Side-chain changes in a minibinder directed at a HIRAN domain-containing protein

The target was a HIRAN domain-containing protein from Actinomycetota, possibly a single domain of a longer chain. Its binding site consisted mainly of strands and loops, presenting backbone groups alongside aromatic and charged side chains.

Target sequence: MSERLRLWLERGASGYHLRDAATGEPVRWEDPRLRVVAVAGVSFRPGNVDDDSFDPGRPLALVREPENKHDPNAVAIWNEERTLQAGYVPREVAADLRGDEQAVSLWRVEGGLRVLVVPANAWVGLPR

Starting sequence of the 76-residue binder: GIAVRVFETKDGPIAYVVVLVMLSNEELSSLYEYTVSIPLEEYEKLSEEEKKELMRKMAEEAIEKALKNFEEDLKQ

Backbone model:
């Protein structure tokens, strides 16, 4: 039996809800397999996160930069197509990543973007 | 759970006070975010005690708003 997370990310009026796609039961945001990340450096790439590929629920790419002179553990955050970079996973979060995680866009904030990081075998979707 | 974070940006030194509130019960688990930005120059003029009070006030307001929103979301 697979132990994969299958998550429905539902946008409410003022927040986001998580449910198990198989059972419909709530999945706790406090689950240690889930990480909500504030993207670092969005302002250095003005306008990038406004692109539709960063809309809530869209999958994102986590790209390691081992040759990064400032931080060899740096993990860049790109849209799924890897045509636009939103920024980076914060240094303290990047140090704790296994390296095979998935990312999903949550919502935009003034000057920023929030991203959900989940295990590699997880599935995250939006009901239509 | 609550997370409070302060960030600096390159377009001008700005401090972001961010509060994430996660509320869960048997029927719903929801995440809410509340953010206030303040120019870093103004933030740095605050004493350490004033900074702590700002964070406490933000957290209290965020929890209150989130509880109200959670109650409304449970109705739906």
């Amino acid at each position: 039996m697979s132990e994969r997370l299958r998550l429905w990310l539902e946008r409410g009026a003022s927040g986001y809800h998580l449910r198990d796609a198989a059972t419909g039961e709530p999945v706790r945001w406090e689950d240690p397999r889930l990480r909500v990340v504030a993207v670092a450096g969005v302002s250095f790439r003005p306008g990038n996160v406004d692109d539709d590929s960063f809309d809530p629920g869209r999958p994102l790419a986590l790209v390691r930069e081992p040759e990064n002179k400032h931080d060899p553990n740096a993990v860049a955050i790109w849209n799924e197509e890897r045509t636009l970079q939103a920024g980076y996973v914060p240094r303290e979060v990047a140090a704790d990543l296994r390296g095979d995680e998935q990312a999903v866009s949550l919502w935009r904030v003034e000057g920023g973007l929030r991203v959900l990081v989940v295990p590699a075998n997880a599935w995250v979707g939006l009901p239509r | 759970g609550i997370a409070v974070r302060v960030f600096e940006t390159k377009d001008g030194p700005i401090a972001y006070v961010v509060v994430l509130v996660m509320l869960s019960n048997e029927e719903l688990s929801s995440l809410y975010e509340y953010t206030v930005s303040i120019p870093l120059e103004e933030y740095e003029k605050l004493s350490e005690e004033e900074k702590k009070e700002l964070m406490r006030k933000m957290a209290e307001e965020a929890i209150e708003k989130a509880l109200k929103n959670f109650e409304e979301d449970l109705k739906q």

All structures were predicted, and every binding outcome was computed from their interfaces rather than measured. Each variant was compared with the parent sequence, the best design up to that point, and all changes refer to the binder.

The first variant, L28Y, S29Q and S30I, was predicted to weaken binding greatly. In the parent's third strand, L28 lay against target H17 and S30 hydrogen-bonded to it, while S29 bonded to the backbone of target L18, V27 and W29. The variant could not be placed reliably, perhaps because larger side chains crowded this close approach.

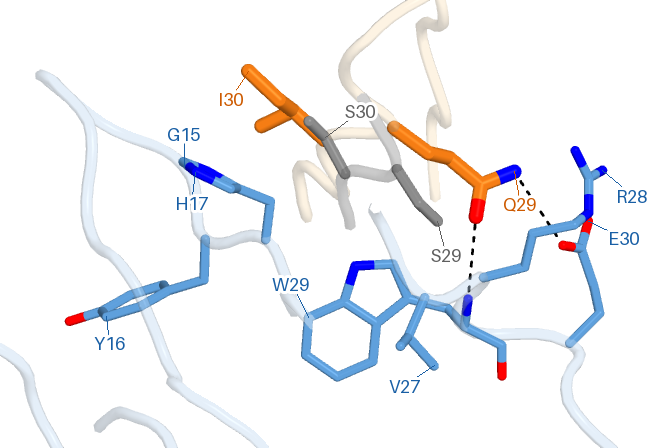
S29Q and S30I near target H17, V27 and W29, with old side chains gray, new ones orange and target residues blue. Each close-up shows one of several predicted models, with close polar atoms joined by dashes; the description keeps to bonds found in a majority of the models.

Y16K, N25Y and D73E were computed to be highly unfavorable. Binder Y16 had made no consistent contact, N25 had grazed target P26, and D73 had rested on target H17. These modest contacts did not explain why the variant lacked a dependable binding position.

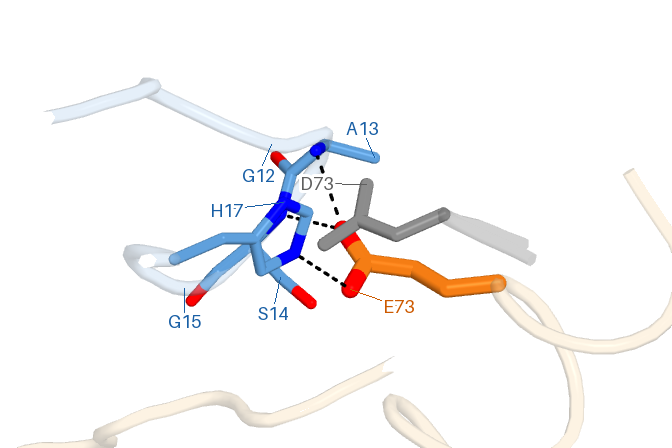
D73E beside target S14, G15 and H17.

Combining E26K, L31E and D73H was predicted to diminish binding sharply, leaving the binder's placement uncertain. Binder L31 had paired its backbone with target Y16 and nestled against target W29 and W107. A carboxylate between those rings would probably be costly to bury, although the other changes may have contributed.

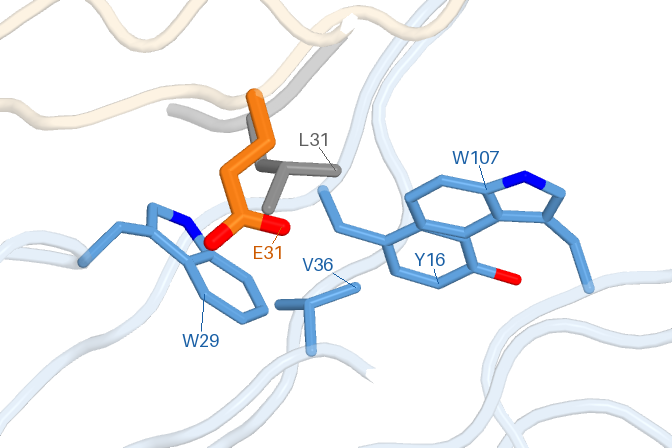
L31E overlaid on the parent pose, with target Y16, W29, V36 and W107.

F7I, E26W and E33S were predicted to weaken binding. Binder F7 had covered target A38, while E33 had formed a hydrogen bond with target W107 and a salt bridge with target R114. No reliable complex emerged, but serine lacks the charge and reach of glutamate and presumably could not bridge both partners.

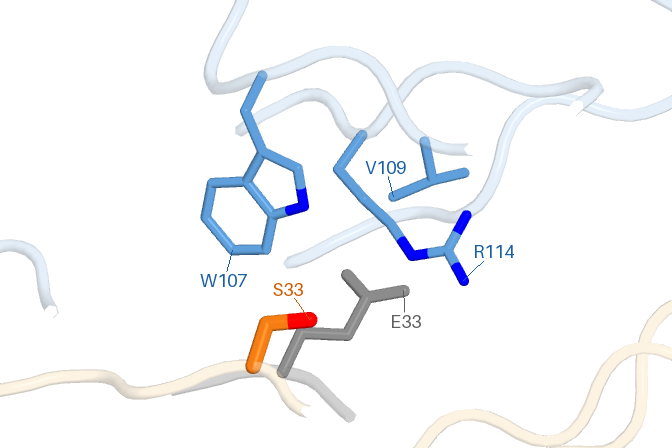
E33S near target W107, V109 and R114.

The variant with M22N, E26L and E33A was computed to be strongly unfavorable and had no well-defined orientation. Binder M22 had lain across target W29 and E30, a contact likely to suit a short polar amide less well. Alanine also removed the charge facing target R114.

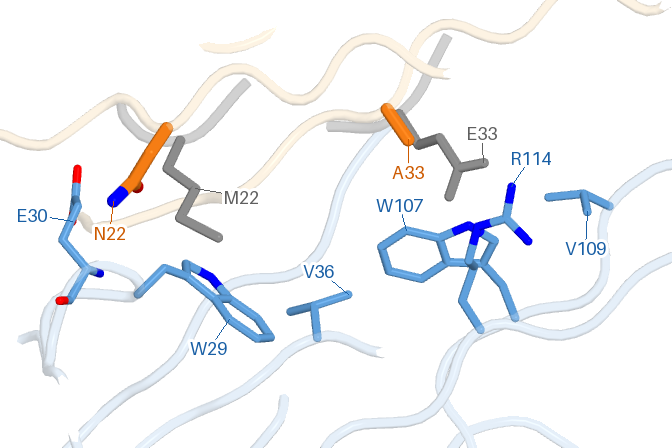
E33A and M22N overlaid on the parent pose, with target W29, E30, W107 and R114.

D11N, E26V and S29I were predicted to diminish binding greatly, again without a trustworthy placement. Of the replaced residues, only S29 had been firmly engaged. Isoleucine is bulkier and has no hydroxyl to offer the backbone of target V27 and W29, making this change a plausible cause.

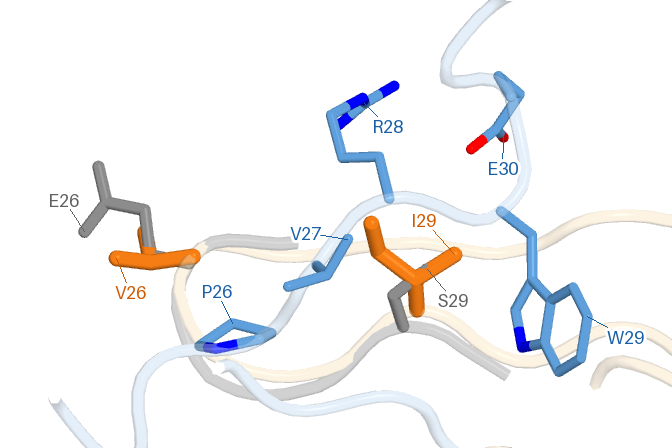
S29I and E26V overlaid on the parent pose, with target P26 through E30.

T9E, P13D and E27K were predicted to strengthen binding greatly. Binder T9 had lacked a steady partner, whereas E9 formed a salt bridge with target R114. Position 13 stayed out of contact, and K27 preserved the backbone hydrogen bond to target R19. Elsewhere, binder A3 met target E30 and binder D11 bonded to target S43, while binder S24 lost its hold on target R28 and E30. The added charge pair may have helped, but no change was tested alone. All three were carried forward in the new parent sequence.

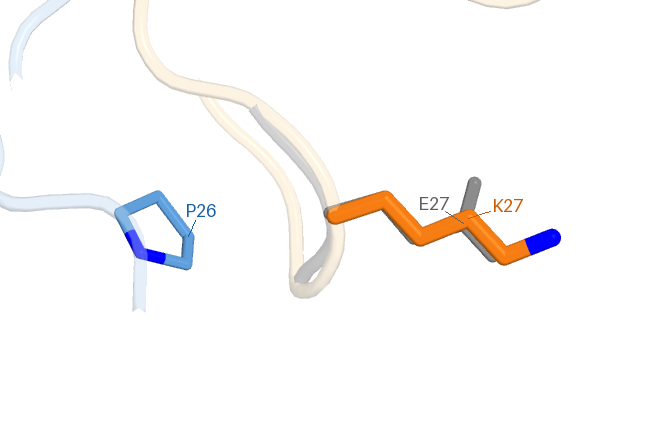
E27K beside target P26.

Against this parent, K27D, E33M and D73S were computed to be very unfavorable. The parent residues had contacted target R19, R114 and H17, respectively. The new contacts could not be established, although uncharged methionine could not have preserved the salt bridge from position 33.

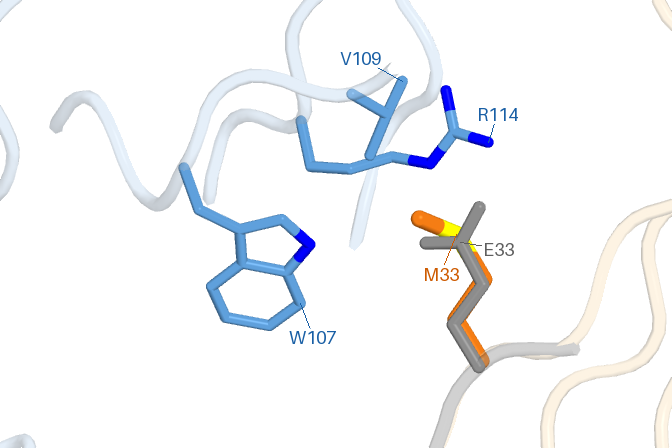
E33M overlaid on the parent pose, with target W107, V109 and R114.

S29Q, Y32F and N69L were predicted to weaken binding severely, and the binding geometry became uncertain. Binder Y32 had lain over target S14 and G15, and N69 had also touched target S14. Disturbing that patch may have mattered, as may replacing the small serine that bonded to the target backbone.

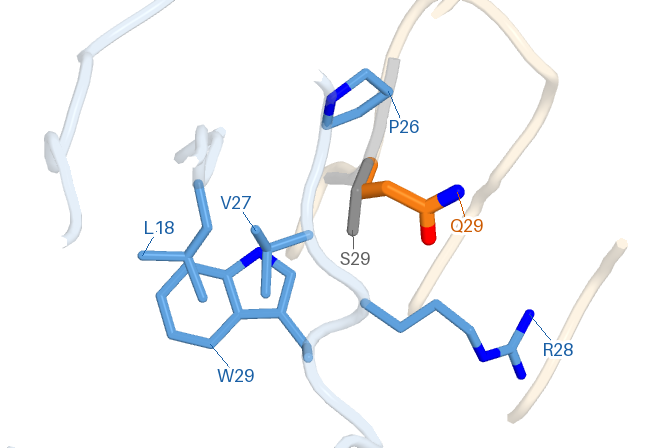
S29Q near target L18, P26, V27 and W29.

D11S, S24A and L28N left predicted binding essentially unchanged. Binder position 11 exchanged its contacts with target G41, V42 and S43 for one with G111. Binder A24 rested on target R28, and N28 hydrogen-bonded to target R19 in place of leucine's contact with H17. Gains and losses may have balanced, and the parent was retained.

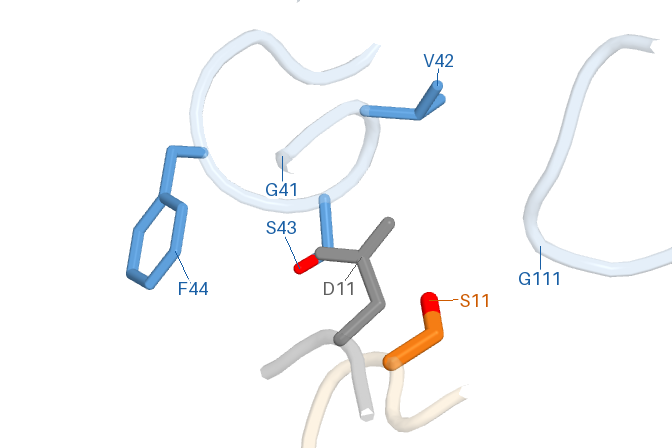
D11S with target G41, V42, S43 and G111.

K27L, L28M and T35I were computed to be roughly neutral and were not adopted. Binder L27 kept the bond to target R19, as expected of a backbone interaction, and M28 took over leucine's place on target H17. Binder I35 reached target V109, but binder A3 lost contact with target E30.

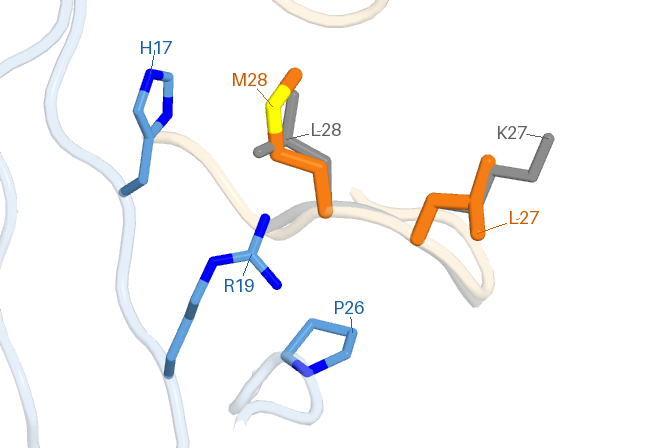
L28M and K27L near target H17, R19 and P26.

With E9P, M22L and D73A, predicted binding was about the same, and the parent stood. Binder L22 covered target W29 and E30 as methionine had, while A73 only brushed target H17. Binder P9 gave up the salt bridge but touched target A38, and binder V18 met target R114. An acid at position 9 therefore appeared dispensable in this combination.

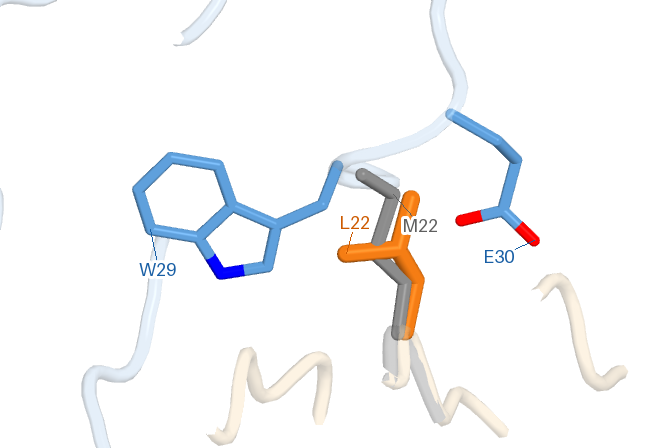
M22L against target W29 and E30.

F7Q, L28F and L31Y were predicted to diminish binding substantially. Binder Q7 kept little of phenylalanine's contact with target A38, whereas F28 remained on target H17. Binder Y31 retained leucine's partners and added target V36. Additional contact thus did not ensure a better outcome; poorer coverage of target A38 or a hydroxyl in a nonpolar setting may have outweighed it.

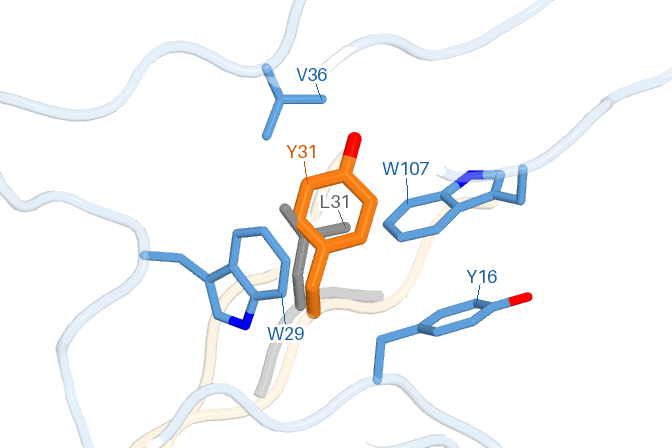
L31Y among target Y16, W29, V36 and W107.

The changes F7S, D11K and D73P were computed to be highly unfavorable. Binder S7 no longer held target A38, K11 left the target loop around S43 for G111, and P73 lost target H17. Proline may also have disturbed the binder's second helix, since it cannot donate a backbone hydrogen bond.

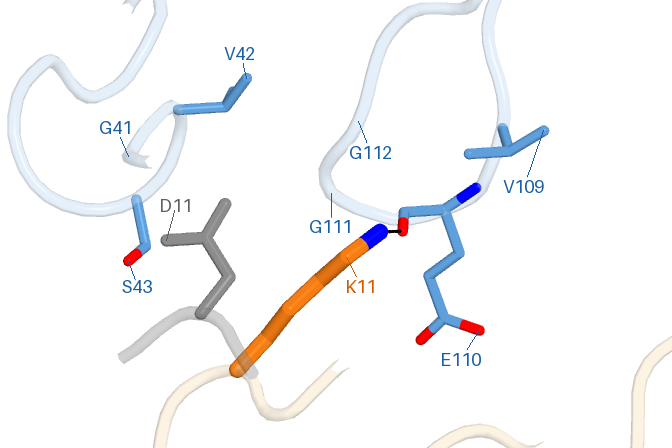
D11K with target G41, S43, E110 and G111.

S30V, L31F and E33L were predicted to weaken binding greatly, with no credible docking arrangement. Valine removed the hydroxyl facing target H17, and leucine removed the charge facing target R114. Phenylalanine kept position 31 nonpolar but may have fitted the target tryptophans poorly.

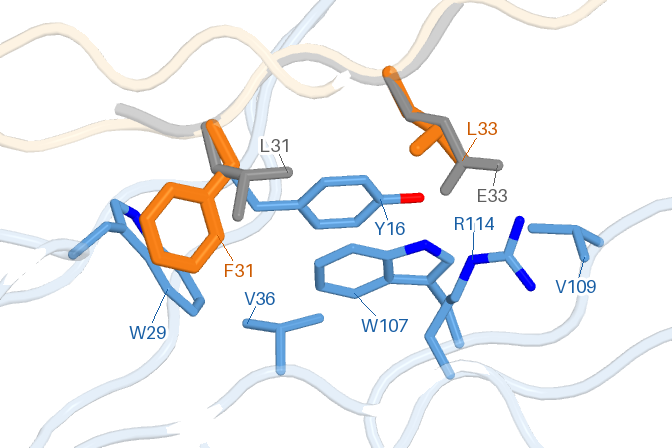
L31F and E33L overlaid on the parent pose, with target W29, W107 and R114.

A3L, E9I and Y32L were computed to be unfavorable. Binder L3 made less contact with target E30 than alanine had, and I9 lost the salt bridge while only skimming target A38 and R114. Binder L32 kept target S14 but not G15. The hydrogen bond to target H17 also passed from binder S30 to D73. Several small losses may have accumulated.

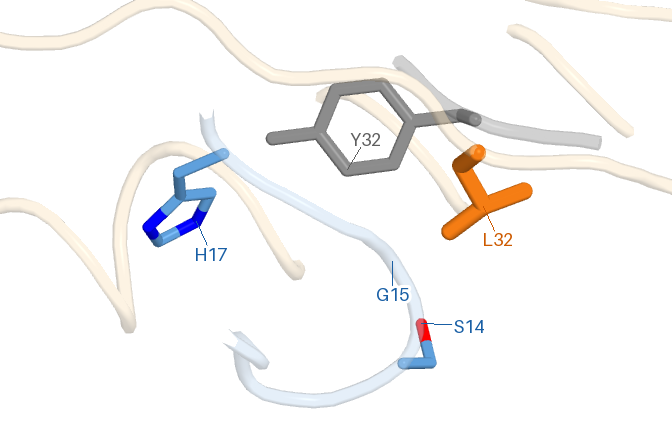
Y32L beside target S14, G15 and H17.

Together, E9M, S30Y and E33M were predicted to diminish binding sharply, and the complex was not reliably defined. Both glutamates paired with target R114 were gone, and a large ring replaced the serine bonded to target H17. Either lost charge pairing or crowding could account for the result.

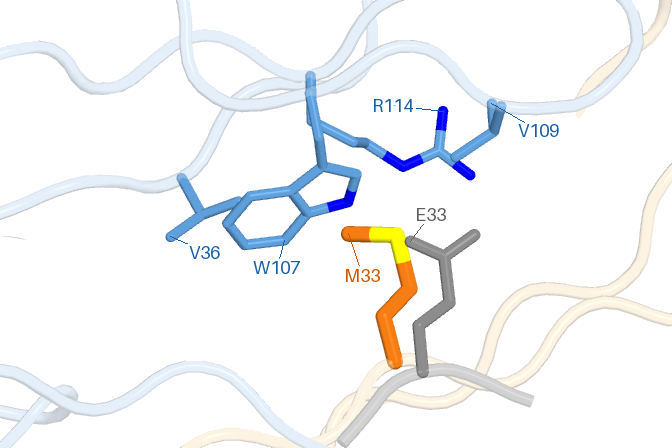
E33M overlaid on the parent pose, with target V36, W107, V109 and R114.

I2L, T35A and M58E were predicted to boost binding and were kept. Binder L2 made a glancing contact with target E30, A35 gave up threonine's marginal contact with target R114, and position 58 had no steady partner before or after. The contacts did not explain the improvement.

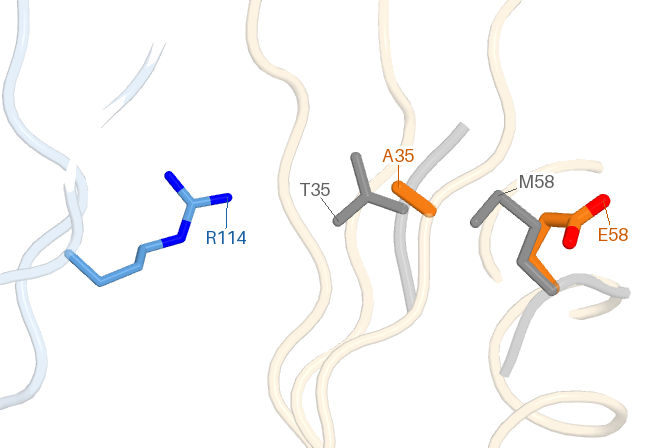
T35A and M58E, shown with target R114.

The best design overall carried I2L, T9E, P13D, E27K, T35A and M58E, and was computed to be far more favorable than the starting binder.

Final sequence: GLAVRVFEEKDGDIAYVVVLVMLSNEKLSSLYEYAVSIPLEEYEKLSEEEKKELMRKEAEEAIEKALKNFEEDLKQ

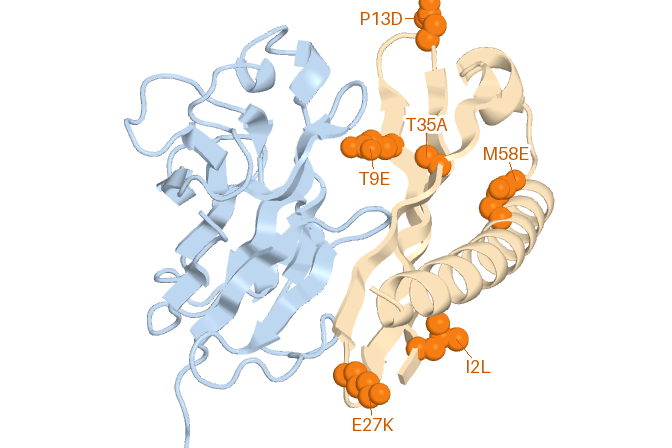
The final complex, with the target pale blue, the binder pale orange and side chains that differ from the start as orange spheres.

For this target, the predictions favored a binder strand whose positions 29 and 31 paired with the backbone of target L18 and Y16. Its preferred side chains were a small hydroxyl at 29 for the backbone of target V27 and W29, another at 30 for target H17, leucine at 31 against target W29 and W107, tyrosine at 32 over target S14 and G15, and glutamate at 33 for target W107 and R114. Around that strand, they favored phenylalanine at 7 on target A38 and methionine or leucine at 22 on target W29 and E30. A second glutamate facing target R114, at position 9, accompanied the larger gain but was replaceable in one combination, and positions 24, 27, 28 and 35 tolerated some variety.

The predictions argued against larger residues at binder positions 29 and 30, charged or aromatic residues at 31, loss of the acid at 33, and loss of the ring at 7. Because every variant carried three changes, these preferences were inferred from recurring patterns rather than isolated effects.